# Mutating a nanobody against a bacterial DUF3574 protein

The starting design is a 114-residue nanobody that sits against a loop and an adjoining helix and sheet of a bacterial DUF3574 domain-containing protein. All structures and binding effects here are inferred by computation, not observed.

Target sequence: MREYDLYVPLTYNDGTPIEPEKLGRLKDRLLDAFGGLTFFPQRSEGHWKVGDVAFRDEIVILRVLTADQARARRFFRSLKEELKRELRQEEILIVEKKAQVI

Starting nanobody: DVQLQESGGGLVQAGGSLRLSCAASGSLDSNYLVGWWRQAPGKEREFVARISSGGSTYLADSVKGRFTISIDSAENTLALQMNRLKPEDTAVYYCFAYNFNAYWGQGTQVTVSS

A model of the two together, with the target as the first chain:
Amino acid sequence: MREYDLYVPLTYNDGTPIEPEKLGRLKDRLLDAFGGLTFFPQRSEGHWKVGDVAFRDEIVILRVLTADQARARRFFRSLKEELKRELRQEEILIVEKKAQVI
Amino acid sequence: DVQLQESGGGLVQAGGSLRLSCAASGSLDSNYLVGWWRQAPGKEREFVARISSGGSTYLADSVKGRFTISIDSAENTLALQMNRLKPEDTAVYYCFAYNFNAYWGQGTQVTVSS
């Protein structure tokens, strides 16, 4: 099993909220592709980094779990480039982790 | 889920002031981005103002210097003070709370006469 965490800002770089309809369509695409997702709102304001990627405040983490790593990697590579354009971000962080279901 | 209810809309002459309030059923200082949007007839919804969990405020360029957003944690309410109102500010004003899922109030009408 693989776990994929997608880090999604709720605002553009100027602080303007991203249209909820855009983020709703993203949720629908993840549900359609993987059958489910979990989201984790990020609570605090501030600057933080994951690797070389710097983040602003107000993000959510969208998590999917799948056994089909090859399909998931293709999906998220394409999604990453689309989201960079659509959300006006220089980088979109997606983290892949191994997961064992007990 | 959070439930939101706006109040304080009405008719005001240009140059006047109004204060909008939004009462919430849940805590507004938790995992939600909260604020105000507005929609004039025949137009798309337009961002007005938001406040972050850390207290930072963001306002649309069209309302900067005229509008102020605040939150009262004790009363669990979000307020929008609108000063020096213009006819262009005429719209239905919606309180919103957003954590990837969007929750909207029913809206309150603000009408600014010339």

Numbering runs sequentially along each chain and follows no antibody scheme. The binder's Trp37, Phe47, Arg50 and Phe96 gather around Pro17 of the target loop, while its CDR3 places Phe100 between the target's helix (Leu23, Lys27) and strand (Val60, Leu62). Each trial mutates the parent sequence, meaning the best design so far.

## Trial 1: Y98V+N99I

In CDR3, Tyr98 lies against target Leu10, Pro20 and Leu23, and Asn99 against target Phe39. For the Y98V+N99I variant, predicted binding is far worse, and the parent sequence stays. The binder cannot be placed reliably, so there are no new contacts to read. Adjacent β-branched residues may distort CDR3, but neither mutation is isolated.

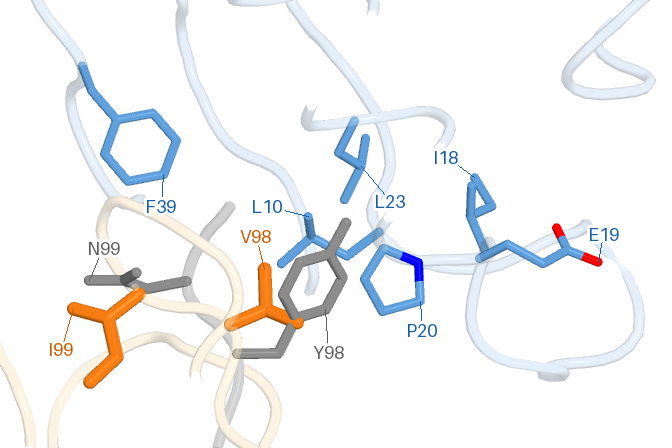
Y98V+N99I near target Leu10, Pro20, Leu23 and Phe39, with old side chains gray, new ones orange and target residues blue. Here and below, any dashes link polar atoms that lie close in one sampled model; the text goes by what most predictions agree on, which may be fewer bonds.

## Trial 2: A102Y

Ala102 of CDR3 touches target Pro20 at the start of the helix. Under A102Y, the interface is predicted to become stronger, and the mutation is carried forward. Tyrosine keeps that contact, reaches target Leu23 and hydrogen-bonds to the backbone of target Ile18. Binder Tyr98 also gains a hydrogen bond to the target's Leu10 backbone. The new side chain probably helps by covering nonpolar surface while satisfying a backbone polar group.

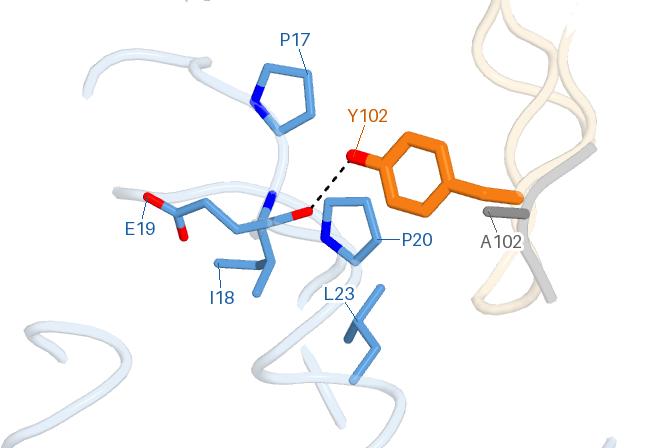
A102Y beside target Ile18, Pro20 and Leu23.

## Trial 3: S56T

Ser56 in CDR2 makes no lasting contact with the target. The S56T variant's computed binding is about on par with that of the parent sequence, which stays. Threonine also remains clear of the target, so its extra methyl presumably has nothing to bury.

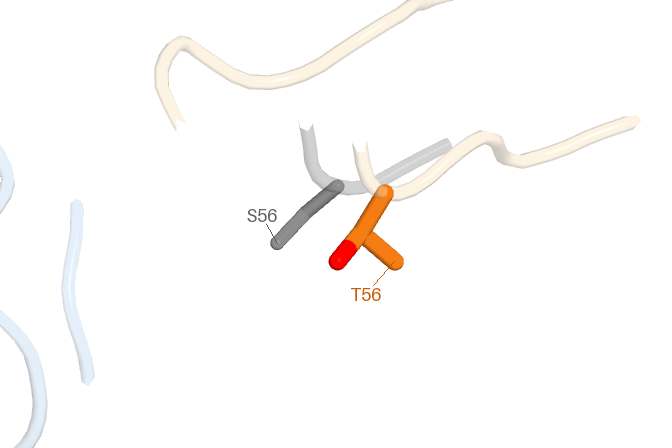
S56T, with no target residue near enough to draw.

## Trial 4: Y58H+F96R

Tyr58 in CDR2 rests on target Gly15, and Phe96 in CDR3 on target Pro17. The predicted change in binding for Y58H+F96R is a large decrease, and the pair is dropped. No dependable bound arrangement emerges. Burying a charge against the proline is a plausible cause, although this trial cannot separate the mutations.

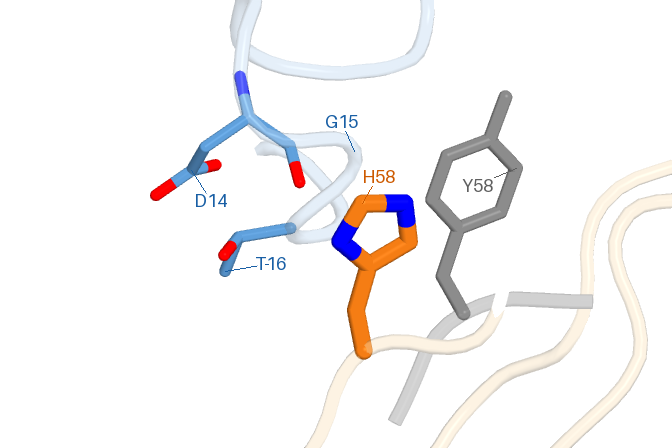
Y58H beside target Asp14, Gly15 and Thr16.

## Trial 5: S52N

Ser52 in CDR2 only grazes target Glu58. Compared with the parent sequence, the binder carrying S52N shows essentially no change in predicted affinity and is not kept. Asparagine brushes target Glu45 and Glu58, and binder Tyr58 picks up target Asp14, but these contacts seem too marginal to matter.

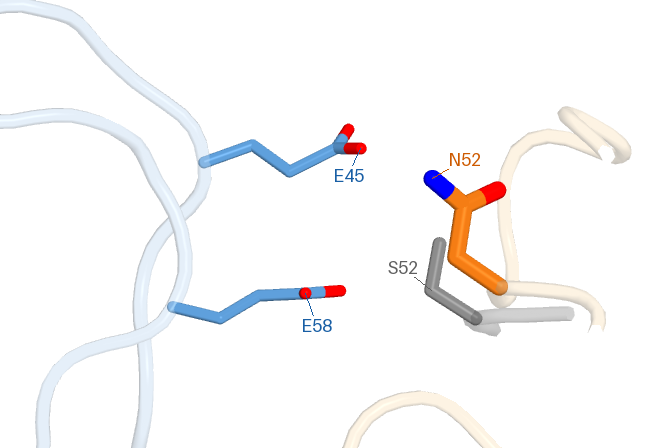
S52N near target Glu45 and Glu58.

## Trial 6: G54K+N101F

Gly54 in CDR2 has no consistent partner, and Asn101 in CDR3 just reaches target Lys27. For the G54K+N101F variant, modelled binding is better, and both mutations join the parent sequence. The lysine meets target Glu45, and the phenylalanine settles against target Phe39. A positive charge suits this acidic neighborhood, and adjoining rings can bury nonpolar surface, so either or both could be responsible.

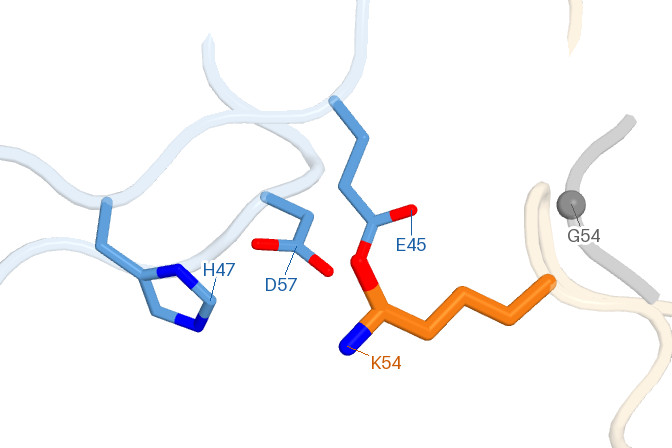
G54K near target Glu45, His47 and Asp57.

## Trial 7: Y58H+Y98L

Binder Tyr58 touches target Gly15, while Tyr98 contacts target Leu10, Pro17 and Leu23 and hydrogen-bonds to the Leu10 backbone. Under Y58H+Y98L, the interface is expected to strengthen, and both are kept.

The histidine lies along target Asp14 and Gly15, hydrogen-bonding to the Asp14 backbone and to Thr16. The leucine retains only nonpolar contact with target Leu10. Elsewhere, binder Lys54 reaches target Asp57, while binder Leu33 and Trp37 lose contacts. Histidine's fit to the polar turn may outweigh the losses, though it is not tested alone. Its acceptance here also points to F96R as the likelier problem in trial 4.

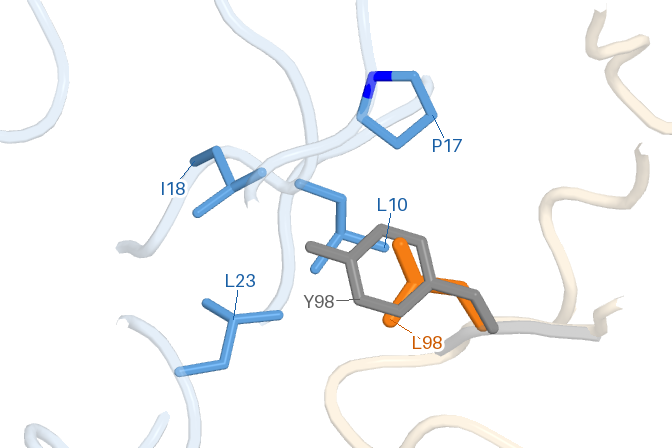
Y98L among target Leu10, Pro17, Ile18 and Leu23.

## Trial 8: Y32F+Y102A

Tyr32 in CDR1 has no stable target contact, whereas binder Tyr102 engages target Ile18, Pro20 and Leu23. The Y32F+Y102A variant's predicted binding is far weaker than that of the parent sequence, which stays. Phe32 still finds no partner, and Ala102 keeps only target Pro20. Losing the ring and hydrogen bond at 102 looks the likelier cause.

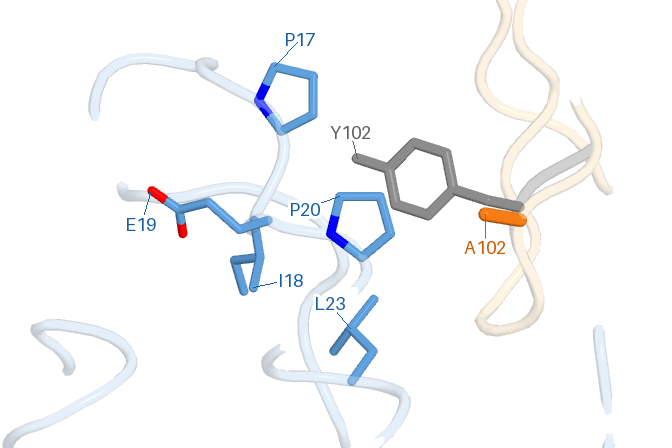
Y102A beside target Ile18, Pro20 and Leu23.

## Trial 9: K54R+F100Y

Binder Lys54 touches target Ser44 and forms a salt bridge with target Asp57. Binder Phe100 fills a pocket lined by target Val8, Leu23, Leu26, Lys27, Phe39, Val60 and Leu62. The computed change in binding for K54R+F100Y is negligible, and neither is adopted. Arginine preserves the salt bridge, and tyrosine stays in the pocket, exchanging target Leu26 and Lys27 for Leu10 and a hydrogen bond to the Leu23 backbone. Both appear to conserve the chemistry that matters.

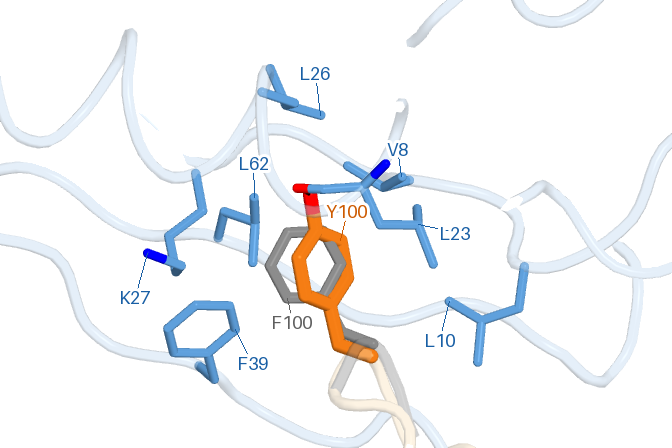
F100Y among target Val8, Leu10, Leu23, Phe39 and Leu62.

## Trial 10: H58F+L98Y

Binder His58 hydrogen-bonds to target Asp14 and Thr16, and Leu98 touches target Leu10. Compared with the parent sequence, the binder carrying H58F+L98Y shows a large loss of predicted affinity and is set aside. Phenylalanine covers the turn but cannot hydrogen-bond to it, and binder Arg50, Lys54 and Phe96 lose contacts. Tyr98 recovers the interactions it had in earlier parent sequences, so suspicion falls mainly on the missing polar groups at 58.

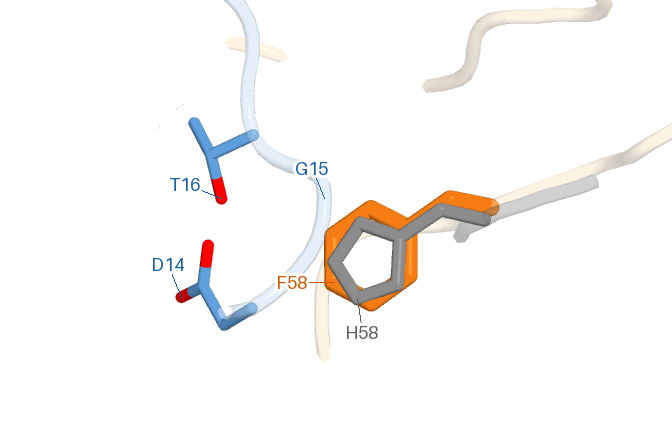
H58F against target Asp14, Gly15 and Thr16.

## Trial 11: R50K+N99Q

Arg50 in CDR2 lies over target Gly15 and Pro17, hydrogen-bonds to the Gly15 backbone and forms a salt bridge with target Glu58. Binder Asn99 touches target Phe39. For the R50K+N99Q variant, modelled binding is far worse, and the parent sequence stands. Lysine stays on the loop but loses both polar interactions, and glutamine shifts to target Pro41. Arginine's broad guanidinium probably spans partners that a single amine cannot, though N99Q may share the cost.

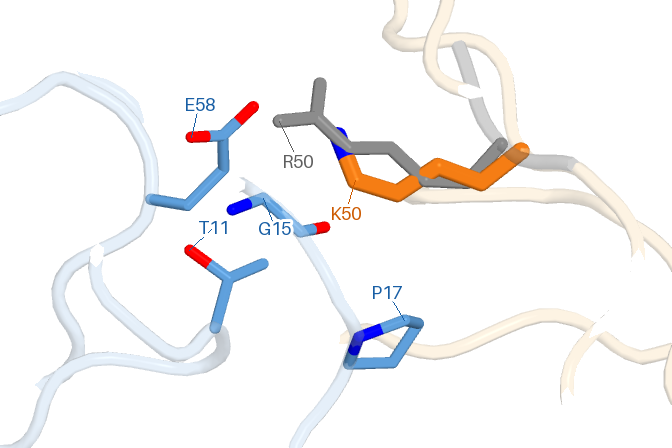
R50K near target Gly15, Pro17 and Glu58.

## Trial 12: Y102A

Binder Tyr102 covers target Pro20 and Leu23 and hydrogen-bonds to the Ile18 backbone. Under Y102A alone, the interface is predicted to become far weaker, so tyrosine stays. Alanine holds only target Pro20, and no other contacts change. This isolates the tyrosine's contribution and suggests that its removal is enough to explain trial 8.

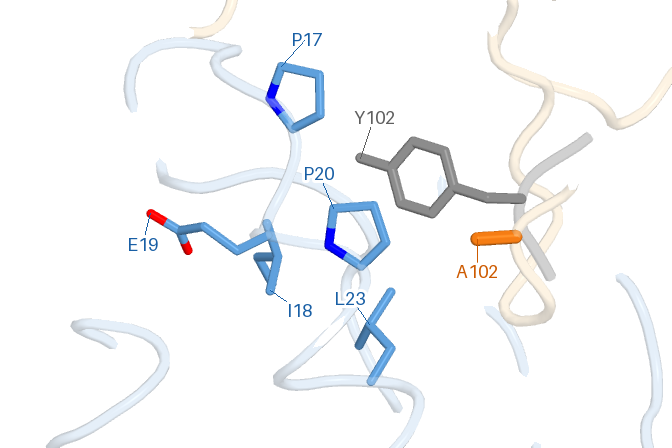
Y102A with the target stretch from Pro17 to Pro20, and Leu23.

## Trial 13: S30T

Ser30 in CDR1 skims target Gln42 and Ser44. The S30T variant's expected binding roughly matches that of the parent sequence, which is retained. Threonine makes no persistent contact, while the binder's framework Arg45 comes against target Pro20. Position 30 seems too peripheral for this small change to count.

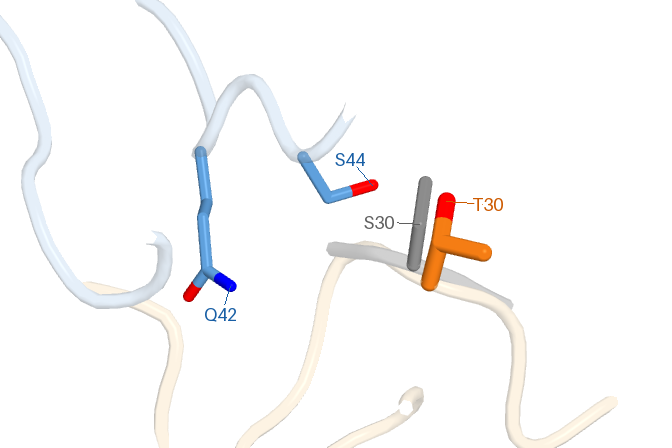
S30T near target Gln42 and Ser44.

## Trial 14: F96L+L98F

In CDR3, Phe96 leans on target Pro17 and Leu98 on target Leu10. The predicted change in binding for F96L+L98F is a steep decrease, and the pair is discarded. The complex is too uncertain for contacts to explain why. Both variants that replace Phe96 behave this way, hinting that its ring matters, but each carries another mutation.

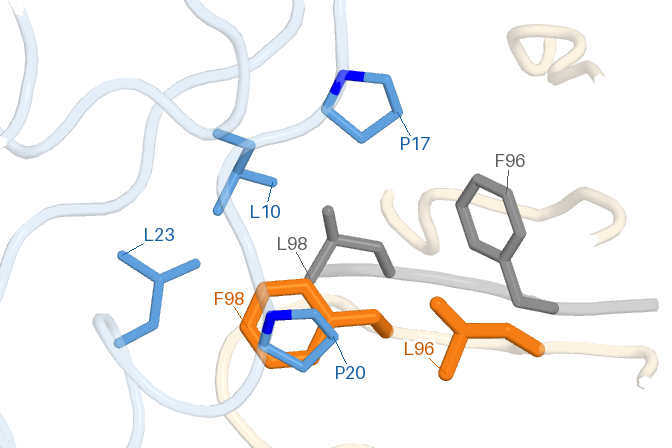
F96L+L98F near target Leu10, Pro17, Pro20 and Leu23.

## Trial 15: N99S+F101Y

Asn99 and Phe101 of CDR3 both contact target Phe39. Compared with the parent sequence, the binder carrying N99S+F101Y shows a loss of computed affinity and is not kept. Both new residues still reach that ring, and the tyrosine adds target Lys27, so the contacts do not explain the decline.

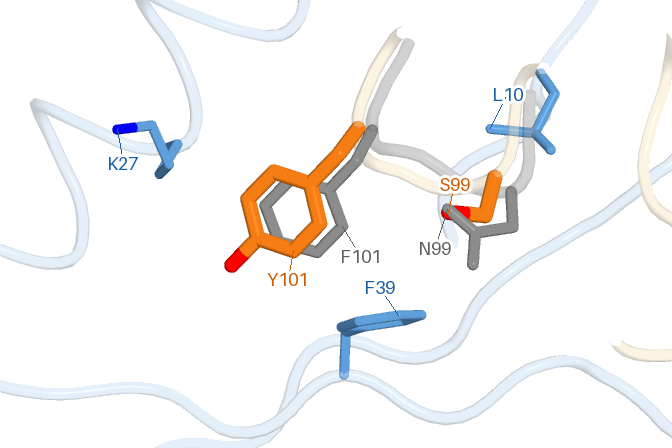
N99S+F101Y near target Leu10, Lys27 and Phe39.

## Trial 16: L33I+F100I

Leu33 in CDR1 touches target Pro17, and binder Phe100 occupies the pocket between helix and sheet. For the L33I+F100I variant, predicted binding is worse, and the parent sequence stays. Ile33 moves to target Leu10 and Glu58. Ile100 gains a hydrogen bond from its backbone to target Lys27 but loses target Val8, Leu23 and Leu26. An underfilled pocket is a likely reason, although L33I may contribute.

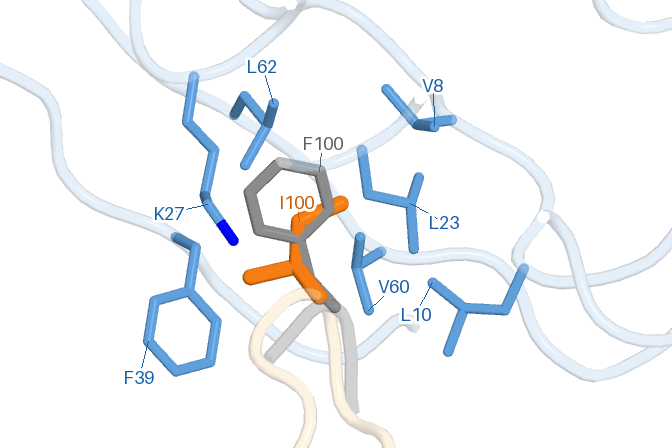
F100I among target Val8, Leu23, Lys27, Phe39, Val60 and Leu62.

## The final design: G54K+Y58H+Y98L+N101F+A102Y

The best design is the one from trial 7, which is predicted to bind far better than the start and has a confidently modelled interface.

Final sequence: DVQLQESGGGLVQAGGSLRLSCAASGSLDSNYLVGWWRQAPGKEREFVARISSKGSTHLADSVKGRFTISIDSAENTLALQMNRLKPEDTAVYYCFALNFFYYWGQGTQVTVSS

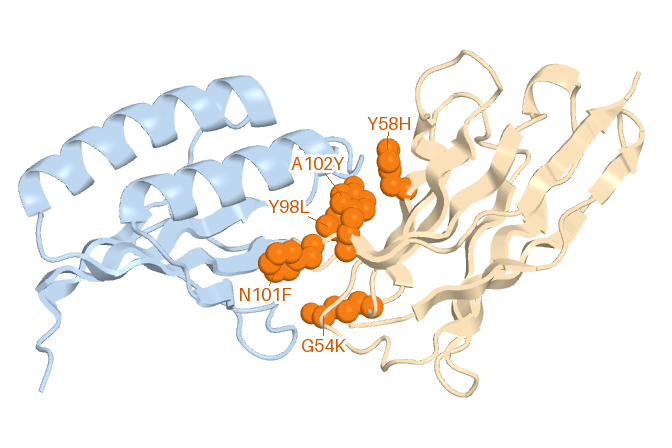
The whole final complex, with the target pale blue, the binder pale orange and side chains that differ from the start as orange spheres.

## What this target wants

Over the target's helix and sheet, the predictions favor an aromatic CDR3. The clearest case is binder Tyr102, which covers target Pro20 and Leu23 while bonding to the Ile18 backbone. Paired mutations suggest phenylalanine or tyrosine at 100 to fill the pocket, and phenylalanine at 101 against target Phe39. Leucine or tyrosine can serve at 98.

Along the target's loops, the predictions favor well-placed polar groups, again on evidence from paired mutations: binder His58 against target Asp14 and Thr16, Arg50 linking target Gly15 and Glu58, and lysine or arginine at 54 facing target Asp57. Binder Phe96 appears best left on target Pro17.

The predictions disfavor alanine at 102 and, less certainly, a smaller side chain at 100, a nonpolar ring at 58, lysine at 50, or replacing Phe96 or Asn99. Conservative mutations at binder positions 30, 52 and 56 make little predicted difference.